Side-chain replacements in a nanobody against ribonuclease VapC

The starting design is a 112-residue nanobody modelled against a largely helical surface of ribonuclease VapC from Bifidobacteriaceae. All structures and effects on binding here are computed, not measured.

Target sequence: MIVLDTNVVSEIISRPKPNEAVRDWIISQPLTDMYLTSITVAELLFGVALLDESRKKQRIKQAVSACIETFRNRTIPFDSRAAPHYAVIVAARQRMGNRIGPQDAMIAAIARSRGMAVATRNVRDFEGTGVELINPWERPRSG

Starting design: EVQLVESGGGLVQAGGSLRLSCVASGITEISFFMAWYRQPPGNERDWVATIWNVGTVYADSVKGRFTVSRDNAKNTLYLQMNSLEPEDTATYYCWDLIRKIWGQGTLVTVSS

Predicted starting complex, target first:
């Protein structure tokens, strides 16, 4: 069970030619094993809202809408189950002198509360959160 | 140039069935992330179904009646529509979410 961070989703749905390693990784995952968070949905919609009216905006808006509908029943909200994990994560990162952004902390908290991994390009943003991390851009090989 | 062309639309009585096809040209393989949309007369395009590799999800209004499938050897996406209702009357479009291209659409008219 894997939560997709915003940068993974954006790579697939917003780029003209998605990175090949990310594409291959996404294809290898059963759709039923992949989840979004309400945080990622908000970030995708915000990104669309910032675009000036153009054909590019309409294409991206359509791709975001298709993604939201596809994950309608697999989008996890930030709720009271995630709240204690958020507190632990943010406090731990603050004590280390390495603050975590609120959006990333909420995504990590959601994933941690459900025993899920997080797929992200920026694994450093999630270090020390207690969440298993997968970087689809960089797949280490066991020998 | 990549193009998507839908076919199989037409006039059908309520309770009937149709099979729509979306054929891709200019590529060797349709995208893993494809969708069907429909636009009822005088309305906006509505999402119908998504296929992600082999996984499928459906709008509540068509669940149990419509089935999406793909044939990669033919570069074709299918929409099997059963138990058609007058509310299913629309122009149906296939959408390649990766390449961000629409097909031209095929009209389905369901008469009571």
């Amino acid at each position: 069970m894997i939560v997709l961070d915003t940068n993974v989703v954006s790579e697939i749905i917003s780029r003209p030619k998605p990175n090949e390693a990310v594409r291959d990784w996404i294809i290898s995952q059963p759709l039923t094993d992949m989840y979004l968070t309400s945080i990622t949905v908000a970030e995708l919609l915000f990104g669309v809202a910032l675009l000036d009216e153009s054909r590019k905006k309409q294409r991206i808006k359509q791709a975001v809408s298709a993604c939201i509908e596809t994950f309608r029943n697999r989008t996890i909200p930030f709720d009271s189950r995630a709240a204690p994990h958020y507190a632990v994560i943010v406090a731990a990162r603050q004590r280390m002198g390495n603050r975590i952004g609120p959006q990333d902390a909420m995504i990590a908290a959601i994933a941690r509360s459900r025993g899920m991994a997080v797929a992200t390009r920026n694994v450093r943003d999630f270090e020390g959160t207690g969440v298993e991390l997968i970087n689809p851009w960089e797949r280490p090989r066991s020998g | 140039e990549v193009q998507l062309v839908e076919s199989g639309g037409g006039l059908v009585q309520a309770g009937g069935s149709l099979r729509l096809s979306c054929v891709a040209s200019g590529i060797t393989e349709i995208s893993f992330f494809m969708a069907w949309y429909r636009q009822p007369p005088g309305n906006e395009r509505d999402w119908v179904a998504t296929i992600w590799n082999v996984g499928t999800v459906y709008a509540d209004s068509v669940k149990g009646r419509f089935t999406v499938s793909r044939d990669n050897a033919k570069n074709t996406l299918y929409l099997q529509m059963n138990s058609l209702e007058p509310e299913d009357t629309a122009t149906y479009y296939c959408w390649d979410l990766i390449r961000k291209i629409w097909g031209q659409g095929t009209l389905v008219t369901v008469s009571s």

Residues are numbered sequentially along each chain, not by an antibody scheme. The binder's Phe32 (CDR1) and Trp52 (CDR2) cover a hydrophobic patch that includes target Ile26, Ile27, Leu31 and Met34, while CDR3 lies against target Ile13, Pro18, Arg59 and Ala63. The framework also takes part: Tyr37 hydrogen-bonds to target Gln62, and Asp60 forms a salt bridge with target Arg72. Each candidate is made from, and compared with, the best design so far, called the template.

1. Q: What does Thr50Ser do in CDR2? A: It is predicted to strengthen binding. Like threonine, serine touches and hydrogen-bonds to target Thr70, and the binder's Phe33 now reaches that residue too. Removing the methyl group may allow a closer fit while preserving the hydroxyl. Ser50 joins the template.

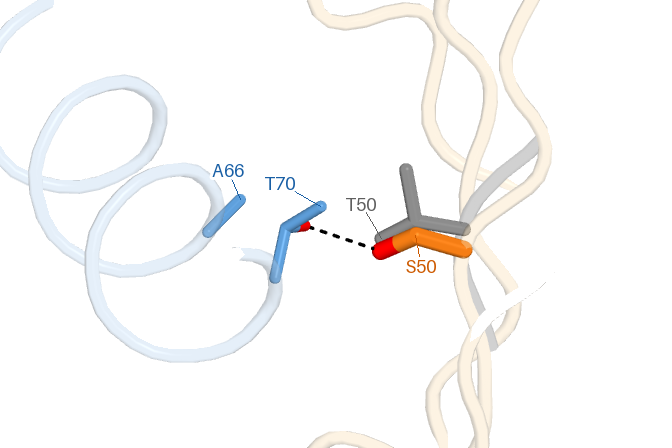
Thr50Ser beside target Ala66 and Thr70, with the old side chain gray, the new one orange and target residues blue. The close-ups each come from a single predicted structure, whose polar contacts are dashed; the text goes by what most predictions agree on, which may be fewer bonds.

2. Q: How does Trp52Glu/Leu97Asp, in CDR2 and CDR3, fare? A: The predicted loss is large. Trp52 covers target Ile26, Leu31 and Met34 and hydrogen-bonds to the backbone of target Gln29, while Leu97 meets target Ala66. The candidate cannot be placed reliably. Burying carboxylates against nonpolar surfaces is probably costly, though the pair leaves each one's share unknown.

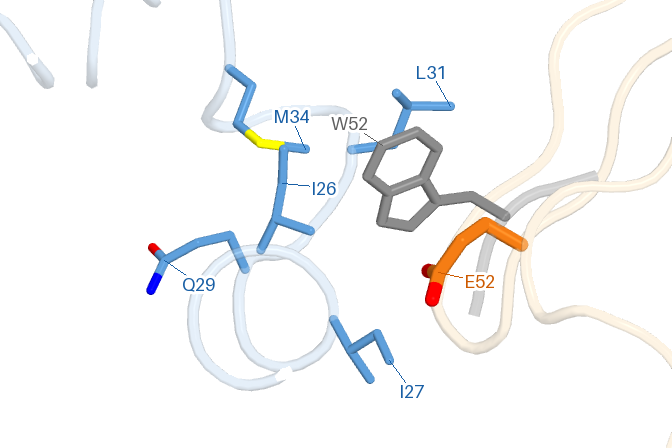
Trp52Glu near target Ile26, Leu31 and Met34, with the candidate laid onto the template's pose.

3. Q: What follows from Phe32Ser in CDR1? A: Binding is predicted to weaken sharply. The template's ring rests on target Ile26 and Ile27; with serine, no dependable complex emerges. A small polar side chain presumably cannot cover these hydrophobic residues.

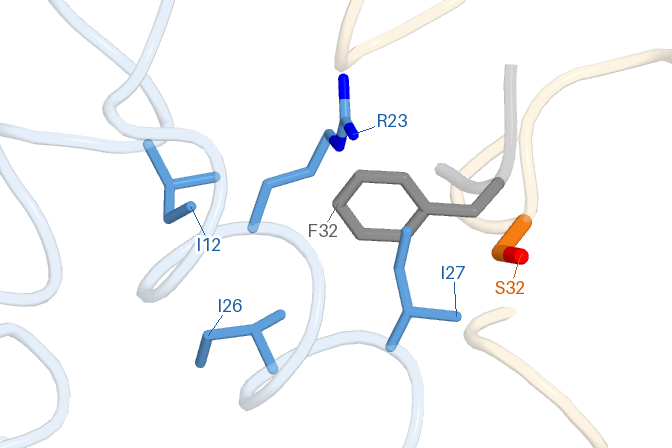
Phe32Ser with target Ile12, Arg23, Ile26 and Ile27.

4. Q: What about Phe33Pro/Asn53Asp, in CDR1 and CDR2? A: A large loss is predicted. In the template, Phe33 lies against target Thr70 and Asn53 only grazes target Ile27. The candidate's position is uncertain. Proline removes a ring and constrains the backbone, while aspartate adds charge near a nonpolar residue; either could be responsible.

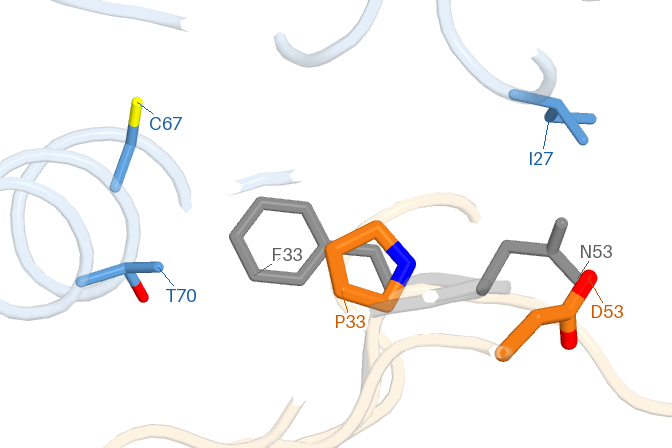
Phe33Pro/Asn53Asp near target Ile27, Cys67 and Thr70, with the candidate laid onto the template's pose.

5. Q: What is the effect of Trp52Met in CDR2? A: It brings a large predicted gain. Methionine keeps tryptophan's contacts with target Leu31 and Met34, giving up Ile26 and the hydrogen bond to Gln29. Meanwhile, binder Phe32 reaches target Arg23, and binder Val54 reaches target Pro30. A slimmer, flexible hydrophobic side chain may let the neighbouring loops settle more closely. Met52 is carried forward.

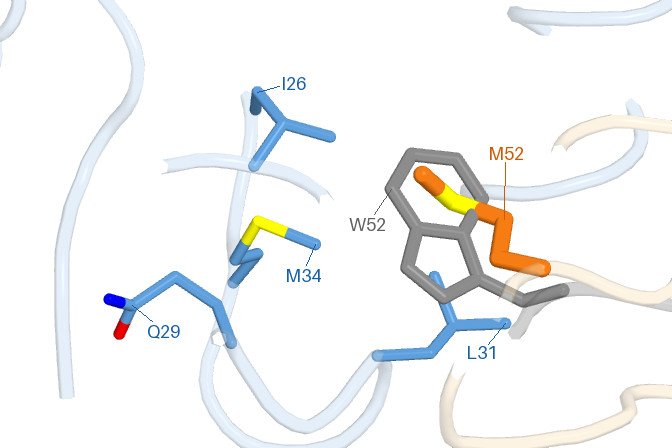
Trp52Met with target Ile26, Gln29, Leu31 and Met34.

6. Q: How does Thr56Gly in CDR2 compare? A: It is predicted to weaken binding. Threonine only brushes target Leu31, and glycine makes no lasting contact. Although binder Ile98 gains target Ile12, binder Val54 loses both its contact with target Pro30 and its backbone hydrogen bond to target Leu31. Glycine may loosen the loop that positions Val54.

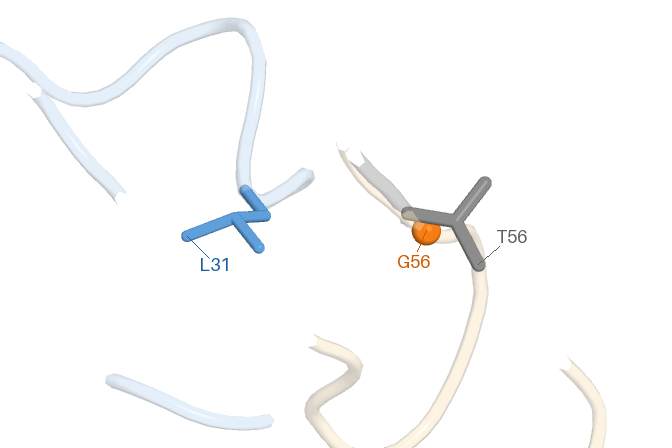
Thr56Gly beside target Leu31.

7. Q: What happens with Glu29Ser/Ser50Thr, in CDR1 and CDR2? A: Predicted binding weakens greatly. Glu29's salt bridge with target Arg23 disappears, and serine offers nothing steady instead. Thr50 keeps the hydrogen bond to target Thr70, but binder Phe33 leaves that residue, and binder Tyr37 and Trp102 leave target Gln62. Both the missing charge and the restored methyl group may contribute.

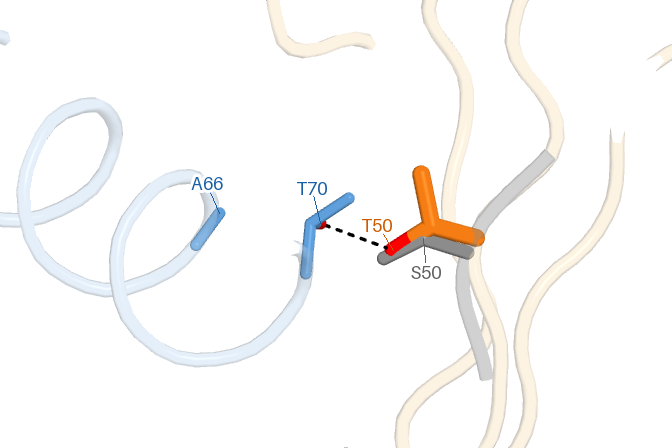
Ser50Thr with target Ala66 and Thr70.

8. Q: And Ser50Thr/Val57Asp, both in CDR2? A: This pair gives a large predicted loss. Thr50 still bonds to target Thr70, while position 57 trades contacts with target Leu31 and Thr70 for a salt bridge with target Arg74. Binder Tyr37 and Trp102 again lose target Gln62. That repetition suggests Thr50 shifts the fit, although Asp57 may also matter. A new salt bridge does not guarantee a predicted gain.

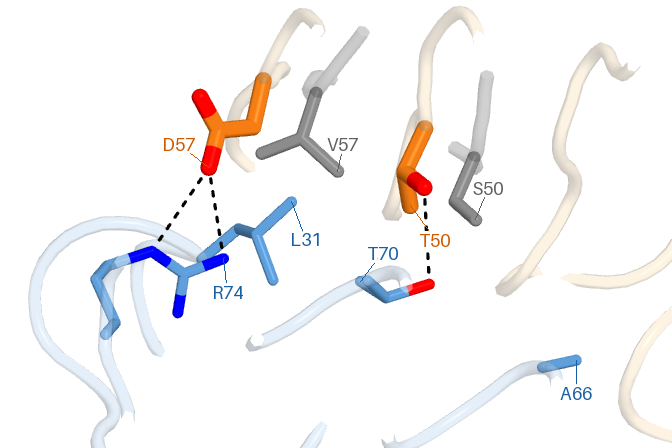
Ser50Thr/Val57Asp with target Leu31, Ala66, Thr70 and Arg74.

9. Q: What comes of Gly55Asp/Leu97Thr, in CDR2 and CDR3? A: The result is a predicted gain. Where glycine hardly reaches target Leu31, aspartate rests against it and hydrogen-bonds to its backbone. Position 97 moves from target Ala66 to Ile13 and Ala63. Binder Phe33, Met52 and Ile98 gain target Cys67, Phe71 and Ile12, respectively, while binder Val54 loses target Pro30 and Leu31, and binder Val57 loses target Thr70. The interface seems to reseat, and neither replacement can be credited alone. Both enter the template.

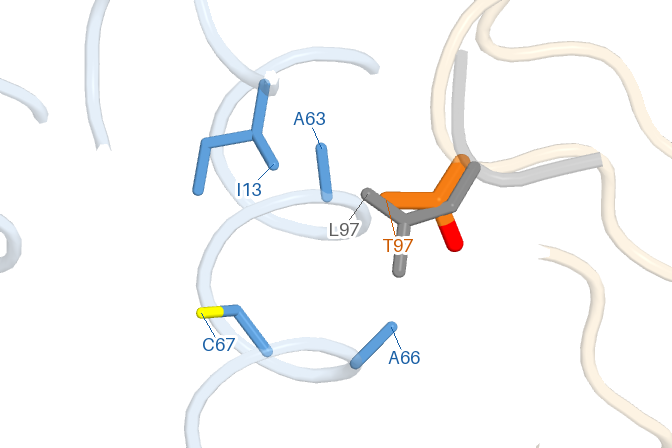
Leu97Thr with target Ile13, Ala63, Ala66 and Cys67.

10. Q: How does Phe33Pro/Ile98Tyr, in CDR1 and CDR3, turn out? A: It is predicted to weaken binding considerably. Proline keeps none of Phe33's contacts with target Ile13, Cys67 and Thr70. Tyrosine retains Ile98's contact with target Pro18 but not Ile12. Binder Met52 swaps target Phe71 for Ile26, and binder Phe32 and Lys100 lose target Ile27 and Ile60, respectively. Lost hydrophobic coverage is a plausible cause, to which both replacements may contribute.

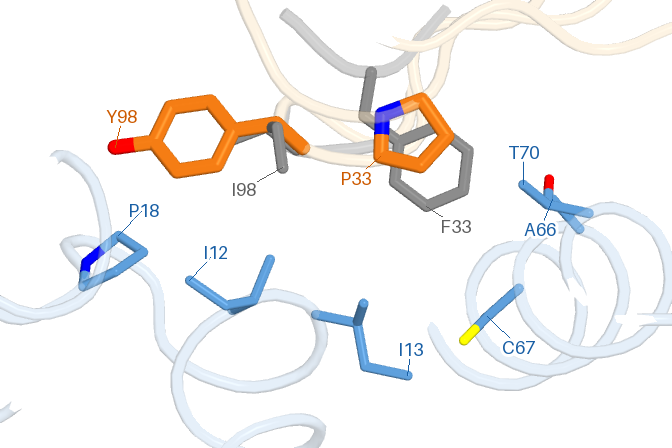
Phe33Pro/Ile98Tyr with target Ile12, Ile13, Pro18, Cys67 and Thr70.

11. Q: What does Ala59Tyr do in CDR2? A: Predicted binding is essentially unchanged. Alanine and tyrosine both only skim target Arg72, so the added ring apparently finds little to engage at this edge. The template keeps Ala59.

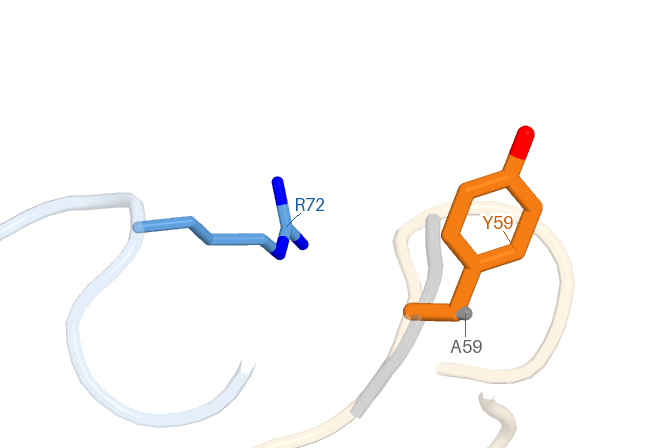
Ala59Tyr beside target Arg72.

12. Q: What is the result of Phe32Ala in CDR1? A: A large predicted loss follows. Phe32 now spans target Ile12, Arg23, Ile26 and Ile27, and with alanine the binder finds no trustworthy placement. Since nonpolar alanine fares much as serine does, the ring's bulk probably matters.

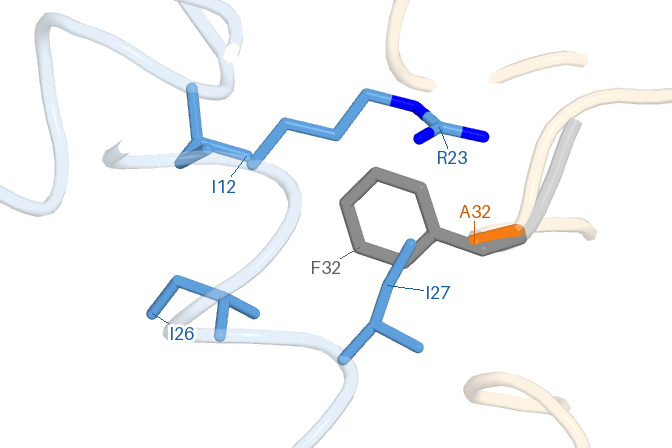
Phe32Ala near target Ile12, Arg23, Ile26 and Ile27, with the candidate laid onto the template's pose.

13. Q: How does Met52Glu in CDR2 fare? A: Binding is predicted to weaken severely. Methionine nestles against target Leu31 and Phe71, whereas glutamate leaves the complex poorly defined. The two are similar in length, which points to charge as the problem. Glu52 alone could therefore account for candidate 2's result.

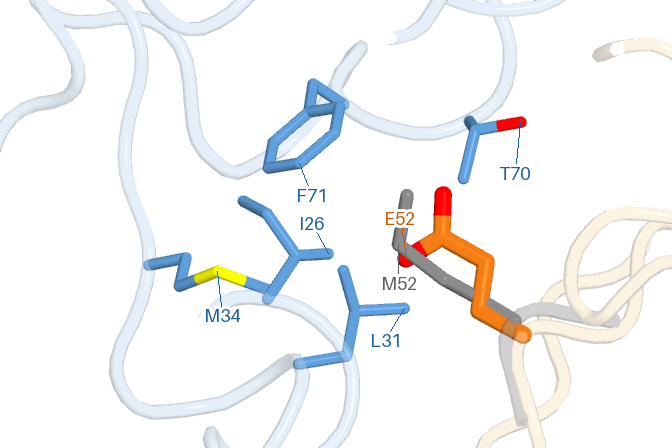
Met52Glu near target Leu31, Met34 and Phe71, with the candidate laid onto the template's pose.

14. Q: What about Trp95His/Lys100Asn, both in CDR3? A: The prediction is a large loss. Trp95 covers target Gln62 and Ala63, but histidine scarcely reaches Gln62. Lys100 hydrogen-bonds to the backbone of target Ile13 and Arg15 and runs alongside Ser14, Arg59, Ile60 and Ala63; asparagine retains only Arg59. Binder Trp102 takes over from Tyr37 in hydrogen-bonding to target Gln62, binder Val57 regains target Thr70, and binder Thr97 loses target Ile13. Both new side chains may be too small, but their effects are not separated.

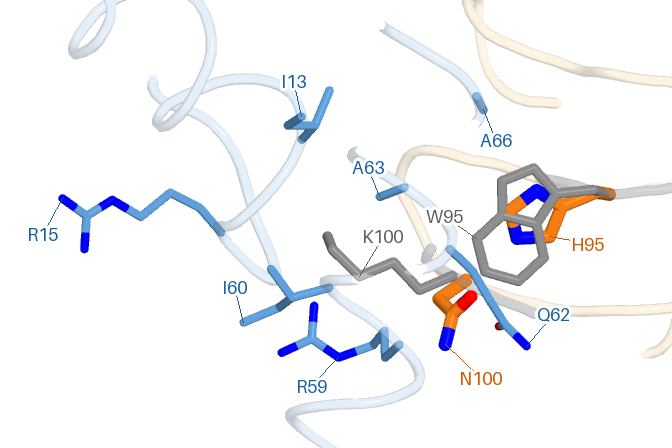
Trp95His/Lys100Asn with target Ile13, Arg15, Arg59, Gln62 and Ala63.

15. Q: What does Thr97Val do in CDR3? A: It leaves predicted binding about level. Valine keeps target Ala63 and exchanges Ile13 for Ala66. The two side chains have nearly the same shape, suggesting that threonine's hydroxyl is dispensable. Thr97 stays.

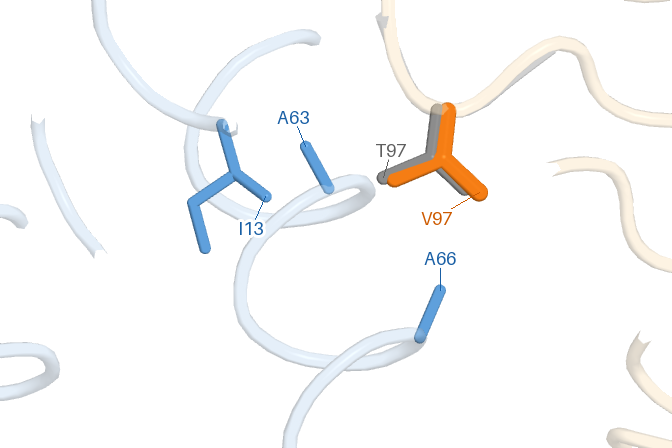
Thr97Val with target Ile13, Ala63 and Ala66.

16. Q: What follows from Phe33His in CDR1? A: It is predicted to weaken binding greatly. Phenylalanine contacts target Ile13, Cys67 and Thr70, while the histidine candidate has no reliable placement. A smaller, more polar ring probably suits this mostly nonpolar site poorly.

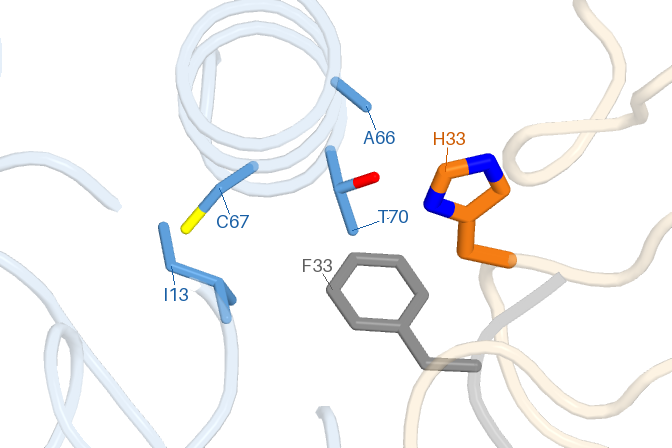
Phe33His with target Ile13, Ala66, Cys67 and Thr70.

The best design overall is candidate 9, carrying Thr50Ser/Trp52Met/Gly55Asp/Leu97Thr. It shows a large predicted gain over the start, and its interface is modelled with confidence.

Final design: EVQLVESGGGLVQAGGSLRLSCVASGITEISFFMAWYRQPPGNERDWVASIMNVDTVYADSVKGRFTVSRDNAKNTLYLQMNSLEPEDTATYYCWDTIRKIWGQGTLVTVSS

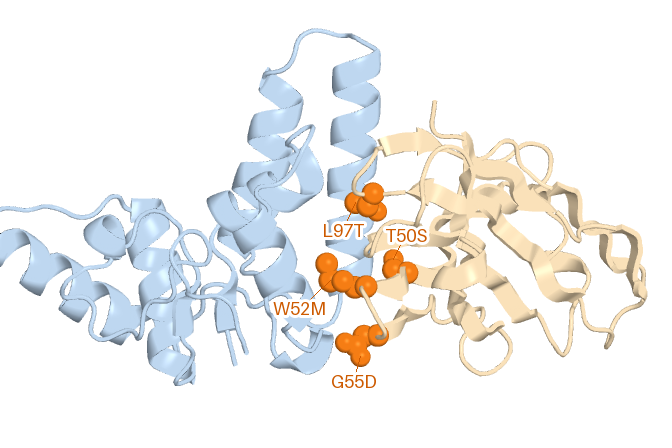
The whole final complex, with the target pale blue, the binder pale orange and side chains that differ from the start as orange spheres.

For this target, the predictions favor hydrophobic coverage by well-fitted side chains. The binder's core is Phe32 over target Ile12, Ile26 and Ile27, Phe33 against target Ile13, Cys67 and Thr70, and a flexible, nonpolar Met52 by target Leu31 and Phe71. Position 50 does better with serine than threonine beside target Thr70. Asp55, bonded to the backbone of target Leu31, is favored together with Thr97, for which valine serves about equally well.

Around that core, the predictions support keeping binder Trp95 by target Gln62, Ile98 by target Ile12 and Pro18, and a long Lys100 reaching the backbone of target Ile13 and Arg15, although these are tested only in pairs. Binder Tyr37 and Trp102 at target Gln62, and Asp60 at target Arg72, complete the interface. Position 59 tolerates a larger side chain without predicted benefit. The predictions argue against small residues at binder position 32, histidine and probably proline at 33, negative charge at 52 and glycine at 56.